Designing a nanobody against a non-heme chloroperoxidase

The target is a non-heme chloroperoxidase from Actinomycetes, possibly a single domain of it: MDTYASDLADLVEALDLTDLAVIGHSTGGGEVVRYAAQHGVGRVTKVITAGAVPPVMIKSDSNPDGSPIEVFDGIREGVLKDRSQFYQDLSVPFYGFNRDGAKVSQGLKDDFWRQGMLAGLTAAYDCVKAFSETDFTEDLKSLDVPIFIAQGDDDQIVPIHDAALKTIELVKHGTLKVYPGAPHGIAGDYQAELDADILAFLGS

The starting nanobody, numbered sequentially along the chain, is: QVQLVESGGGLVQPGRSLRLSCAASGYNIDYTYMAWYRQAPGKQRELVASIFGRTVTRYADSVKGRFTISRDNGKNTVYLQMNSLKPEDTAVYYCNVPFNRYWGQGTQVTVSS

Here is the predicted structure of the unmutated complex.
């Protein structure tokens, strides 16, 4: 994660961007939090996270409710054995297509698969350690700008109790929005509501 | 709320088979990570088998070739087929949903002559 945040800082400085709102989903939520905390002082004015991995996913003595390393080992194995099928399978809990009454969209499953297959194999494999083991607790505590924290309470990839519900307790200027019944991929049925909430936050 | 109910344990002779079931409620297990752990008296809880998606299964070395994890998405249930049981397999077996949020109460498996 440090490399990802440093790469973003290099881009922002090269383009001399200021008065930024940064937004990240899932792993990208960790990237923007670290960027804003460690590199974005004076440039970033607002942070938005959606279904984001902060504070930390992996189980440890300091995060006893976290996911054990065996979960992330399973993801690494899926990437190595049959990444194509694994991404098709992963799209199901990602969008909540395994819930009673869910309207399954083959188009979204195929789009998720296609986007996942664009990543290099080594990058996809190594990213698992980055998103699962990076602890953003101190980054969150250090943020001095407003942060809007969005997450579905039926997120099957990043459990809300290990994520948004902890993040709101760590940040100085947080606004939490829980989307009842929403999955990790908040697009689709919730997209209009999320867009409206983000716009309201940006105009505050 | 999430509930996990393990069943199918019991006392069996070495070489016999058992099939454990874990029925989940309050959480849809379809294509998500599910695992079986076991804890023998005086030992730490250890991973036995896990399943993620359709094609990713993992097994502890001590059970490879003897145990098979599977799921029935229609019944929201995960299974552990345990063949060729050994006294060393004696333990309480726990089913676990992704992220180790909750554990069931477990089901006792005792392999003894």

All structures and binding outcomes here are computer predictions, and none is a measurement.

The first design changes T to E at position 32 and Y to W at position 33, both in the nanobody's CDR1 loop. Computed binding goes down. E32 forms a salt bridge with the target's R99, where threonine only brushed Q156. The larger ring at 33 leaves the target's V71 for G74 and I75, while the binder's F52 loses its own contact with I75. Tryptophan may be crowding that neighbor, but either substitution could be responsible.

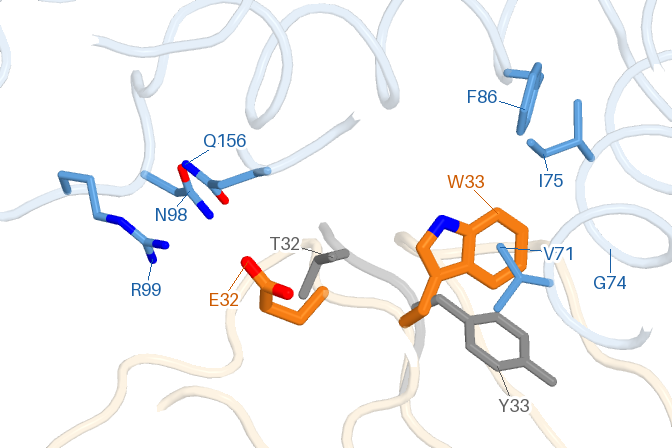
Y33W and T32E near the target's V71, G74, I75 and R99, with old side chains in gray, new ones in orange and target residues in blue. Dashes in these pictures mark polar contacts in a single prediction; the text follows the consensus of the predictions, so the two can differ.

Next come Y to L at position 31 and N to D at position 100, in CDR3. Computed binding stays about level, so the starting design remains the incumbent. Leucine rests against the target's D89 and V92 just as tyrosine did, which suggests that this contact does not require an aromatic ring. The binder's new D100 only grazes the target's D155.

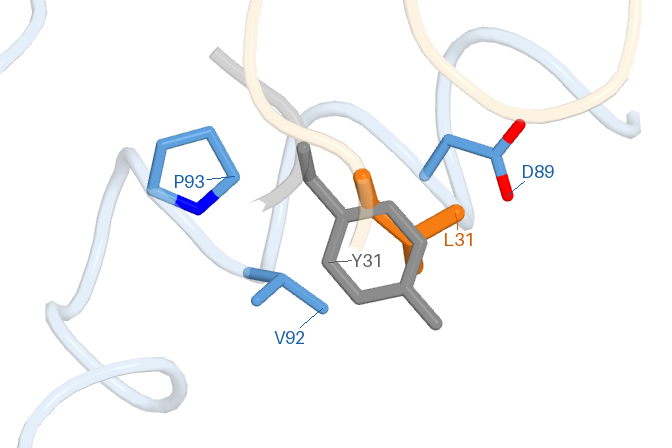
Y31L beside the target's D89, V92 and P93.

Another design tries Y to L at position 27 and F to Y at position 99. Computed binding drops. In the incumbent, the binder's Y27 lies against the target's Q156, and its F99 against Q156, I157 and P159. The variant cannot be placed reliably on the target, so there are no new contacts to explain the loss.

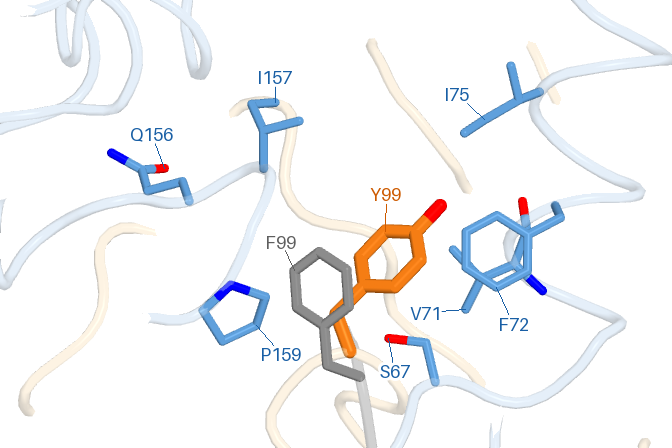
F99Y, laid onto the earlier design's pose, near the target's Q156, I157 and P159.

With Y to F at position 31 and R to F at position 101, computed binding goes down. F31 keeps tyrosine's contacts with the target's D89 and V92. F101 lies against the target's D65 and H161, but it cannot make the hydrogen bond that arginine made to H161. That lost bond is a plausible cause, and a positive charge may also suit a patch so rich in aspartates.

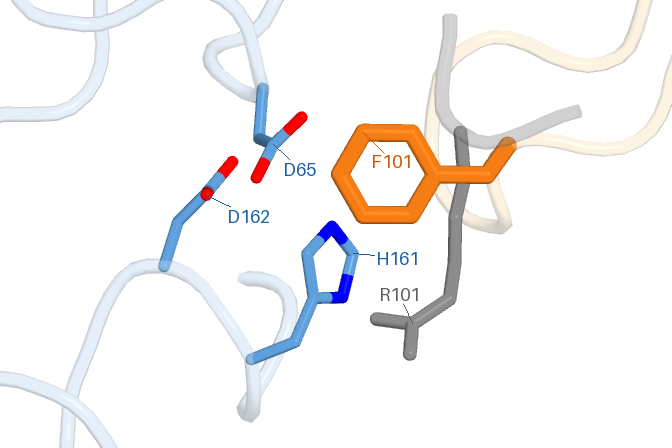
R101F beside the target's D65, H161 and D162.

Pairing D to N at position 30 with Y to F at position 31 leaves computed binding essentially unchanged. Residue 30 meets the target only lightly, at N98 before and at V92 and N98 after, and F31 again covers D89 and V92. The tyrosine hydroxyl appears dispensable, which points toward position 101 as the source of the previous loss.

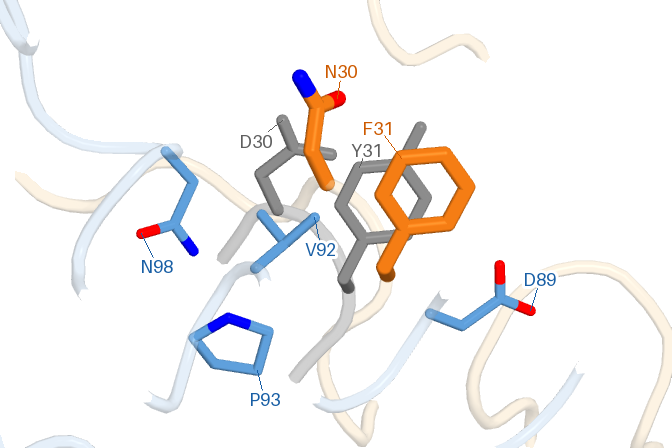
Y31F and D30N near the target's D89, V92, P93 and N98.

A single substitution follows, Y to L at position 33. Computed binding holds steady, and the incumbent stays. Both side chains touch the target's V71, so a medium-sized aliphatic group seems enough for this small hydrophobic contact.

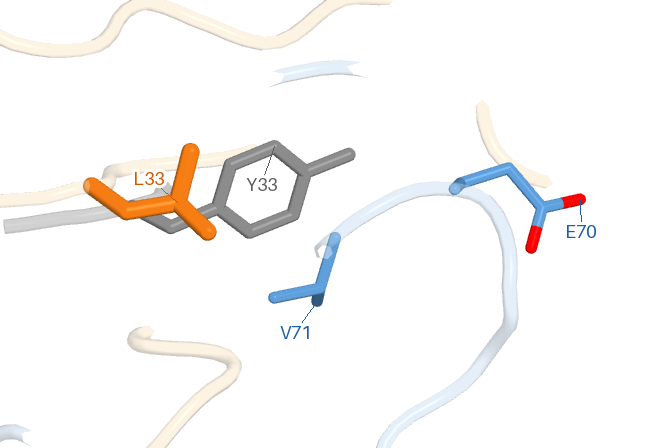
Y33L beside the target's E70 and V71.

The next design has I to L at position 29 and Y to A at position 33. Down goes computed binding. Residue 29 has no lasting contact with the target in either form, and alanine at 33 no longer reaches the target's V71. The binder's F52 picks up V71 and G74 but gives up L90. Alanine is probably too short, although an effect of L29 on the loop's shape cannot be excluded.

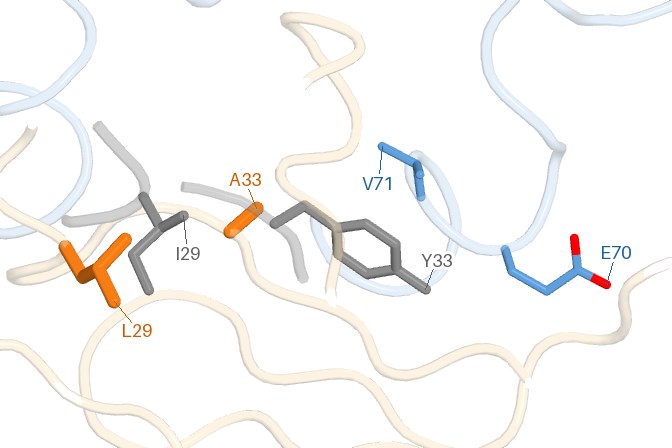
Y33A and I29L, with the target's E70 and V71.

Changing G to L at position 53, in CDR2, sends computed binding up, and this design becomes the incumbent. Glycine, with no side chain, hardly met the target's D89. Leucine settles against F86, D89, L90 and P93, a largely nonpolar stretch of helix. The binder's neighboring R54 loses its salt bridge and backbone hydrogen bond to D89, so covering this hydrophobic surface appears to be worth more than those polar contacts.

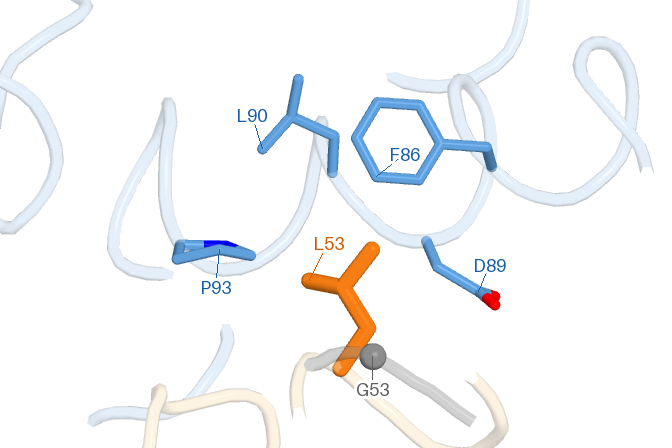
G53L against the target's F86, D89, L90 and P93.

On that background come L to Y at position 53 and P to N at position 98. Computed binding rises again, and the new incumbent carries both. Tyrosine occupies the same target patch of F86, D89, L90 and P93. In CDR3, the binder's proline touched the target's P68 and V71, whereas the asparagine lies against Q156. Removing proline may let the loop settle differently, but the gain cannot be assigned to either substitution alone.

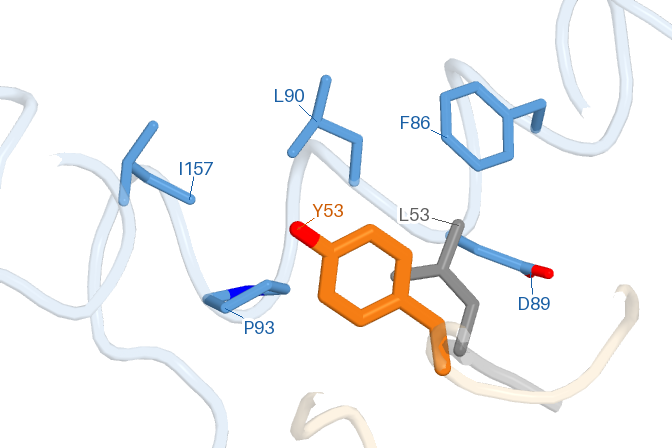
L53Y among the target's F86, D89, L90, P93 and I157.

The following design changes N to T at position 28 and T to N at position 55. Computed binding falls sharply. The binder's N28 had a hydrogen bond to the backbone of the target's N98, and threonine bonds to that residue through its own backbone instead. At 55, threonine had hydrogen bonds to the target's K81 and D89, while asparagine makes no lasting contact. Both exchanges look mild, but hydrogen bonds depend on exact reach and direction, and either could have upset the fit.

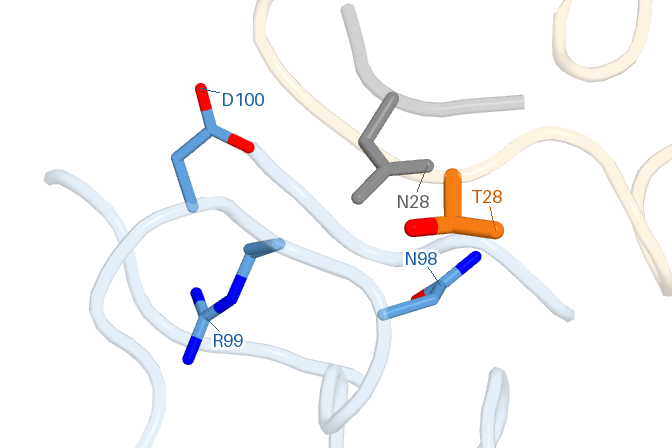
N28T near the target's N98, R99 and D100.

Then Y to L at position 53 is combined with R to A at position 58. Computed binding goes up, making this the incumbent. The restored leucine touches the target's F86, D89, L90 and P93, as tyrosine did. The binder's R58 lay along the target's D73, G74 and E77, with a salt bridge to E77, and alanine touches E70 instead. In CDR1, Y27 gains a hydrogen bond to the target's D154 and Y31 reaches P93. The shorter side chains may allow a better overall seating, and the salt bridge is evidently not essential.

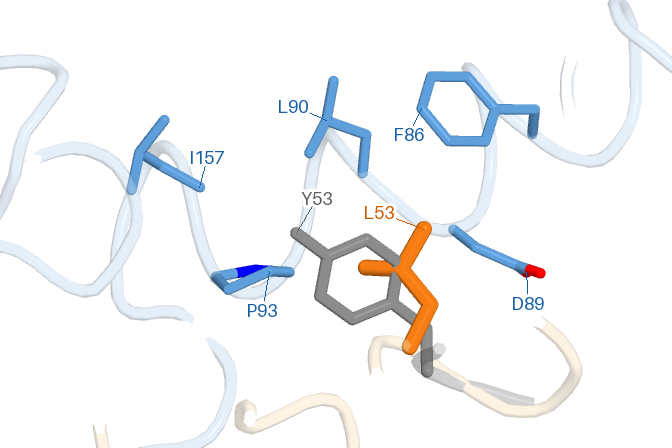
Y53L among the target's F86, D89, L90, P93 and I157.

With only F to V at position 52, computed binding declines. Phenylalanine reached the target's L90, while valine makes no steady contact at all. This position seems to need a side chain long enough to meet the hydrophobic surface.

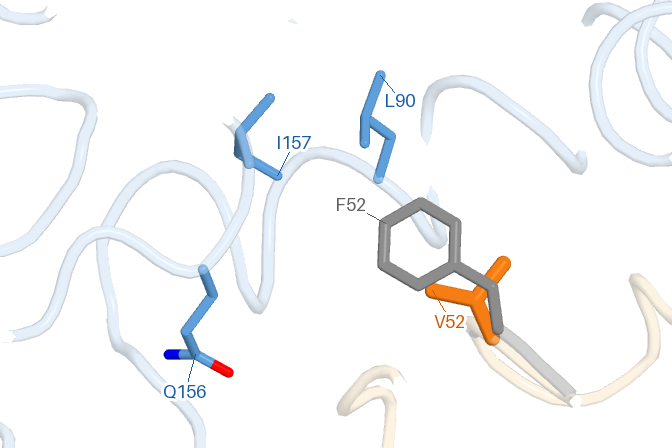
F52V near the target's L90, Q156 and I157.

Y to T at position 31, together with V to F at position 56, takes computed binding down a long way. Threonine keeps the target's P93 and adds a hydrogen bond to N98, but loses D89 and V92, which tyrosine, leucine and phenylalanine all reached. At 56, valine fitted against the target's G74, I75 and F86, whereas phenylalanine meets G78 and F86. Too little bulk at 31, too much at 56, or both could explain the result.

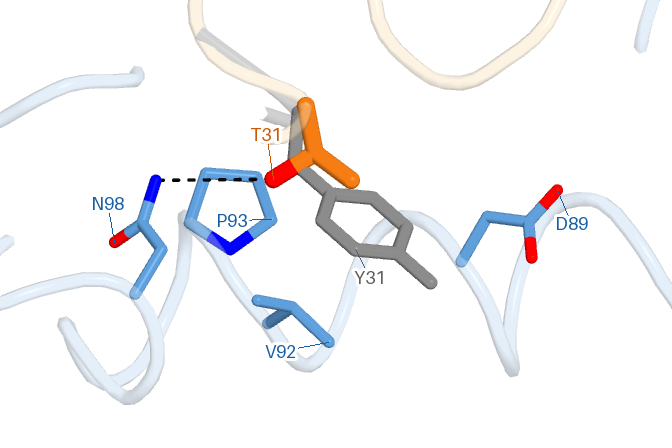
Y31T beside the target's D89, V92, P93 and N98.

Another design changes T to R at position 57 and F to A at position 99. The result is a large drop in computed binding. The binder's T57 only skimmed the target's G74, and arginine finds no steady partner. Alanine at 99 loses the target's I157 and hardly reaches P159, while the binder's Y27 and N28 lose their hydrogen bonds to the target's R99. The missing ring is the likelier cause, though it is not tested alone.

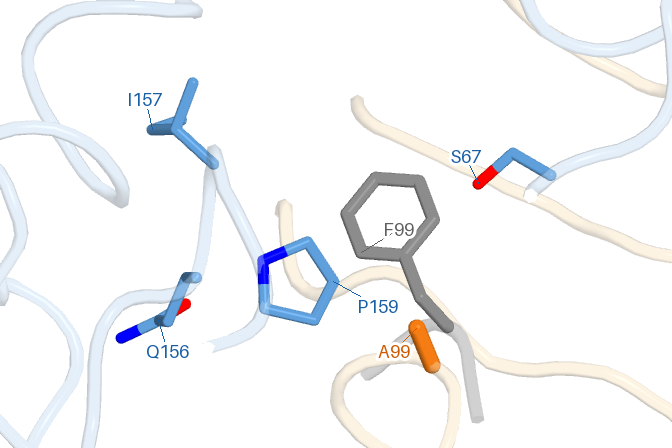
F99A near the target's S67, Q156, I157 and P159.

Next are Y to L at position 33 and F to W at position 99. Computed binding climbs, and both substitutions pass into the incumbent. L33 keeps the contact with the target's V71. Where phenylalanine touched the target's I157 and P159, tryptophan spreads across M57, S67, F72 and P159. It also makes a hydrogen bond to the backbone of Q156, and its own backbone bonds to H161. Since leucine at 33 made no clear difference in an earlier background, the gain probably comes from the indole, which offers both a broad nonpolar face and a hydrogen bond donor.

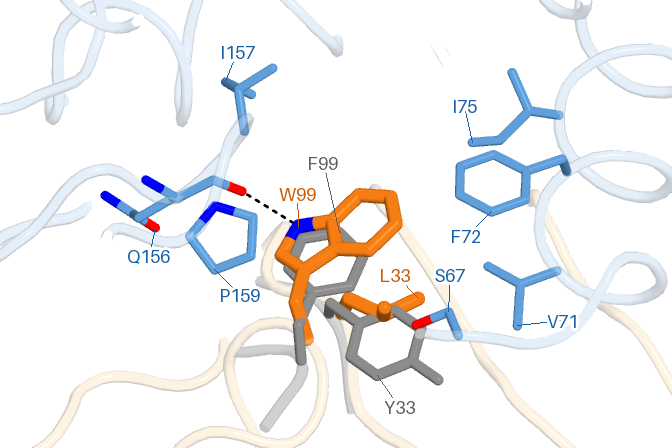
F99W and Y33L near the target's S67, V71, F72, Q156, I157 and P159.

With D to Q at position 30 and L to I at position 53, computed binding is about the same, and the incumbent stands. Residue 30 bonds to the target's N98 through its backbone, which either side chain allows. Isoleucine covers the target's F86, D89, L90 and P93 as leucine does. The binder's R54 regains its salt bridge to D89 with no clear net benefit.

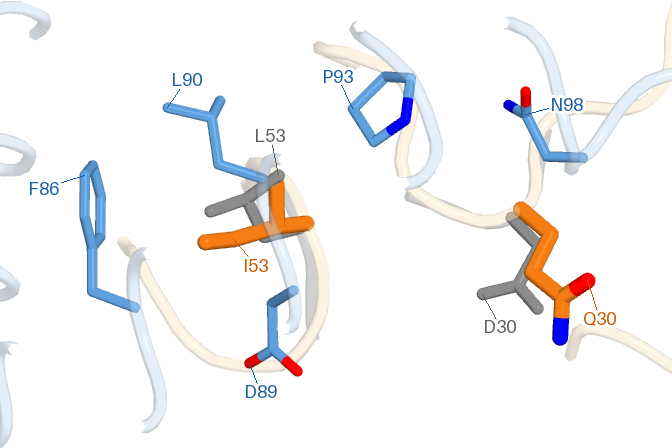
L53I and D30Q near the target's F86, D89, L90, P93 and N98.

The best design overall is therefore the one that introduced W99. It differs from the start by Y to L at 33, G to L at 53, R to A at 58, P to N at 98 and F to W at 99. Its computed binding is far higher, and its interface is predicted with confidence.

Its sequence is: QVQLVESGGGLVQPGRSLRLSCAASGYNIDYTLMAWYRQAPGKQRELVASIFLRTVTAYADSVKGRFTISRDNGKNTVYLQMNSLKPEDTAVYYCNVNWNRYWGQGTQVTVSS

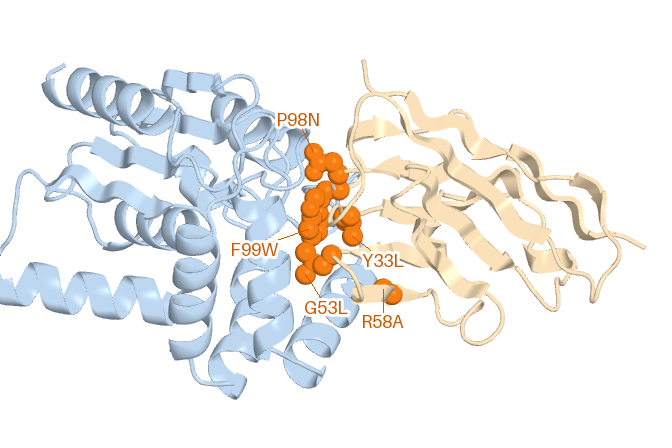
The final complex, with the target in pale blue, the binder in pale orange and the side chains that differ from the start as orange spheres.

For this target, the predictions favor hydrophobic coverage in two places. One is the helical surface around the target's I75, F86, L90 and P93, which suits phenylalanine at binder position 52, a substantial side chain such as leucine, isoleucine or tyrosine at 53, and a compact valine at 56. The other is the site around the target's M57, F72 and P159, where tryptophan at binder position 99 fares best. Alongside these, position 31 accepts tyrosine, phenylalanine or leucine against the target's V92, and position 33 accepts tyrosine or leucine against V71.

The favored designs also keep polar contacts, from the binder's Y27 and N28 to the target's D154, N98 and R99, and from the binder's R101 to the target's D153 and H161. They retain T55 as well, whereas the salt bridges from binder positions 54 and 58 appear expendable. The clearest thing to avoid is shrinking position 52 to valine. On evidence from paired substitutions, the predictions also argue against alanine or tryptophan at 33, threonine at 31, phenylalanine at 56 or 101, and alanine or tyrosine at 99.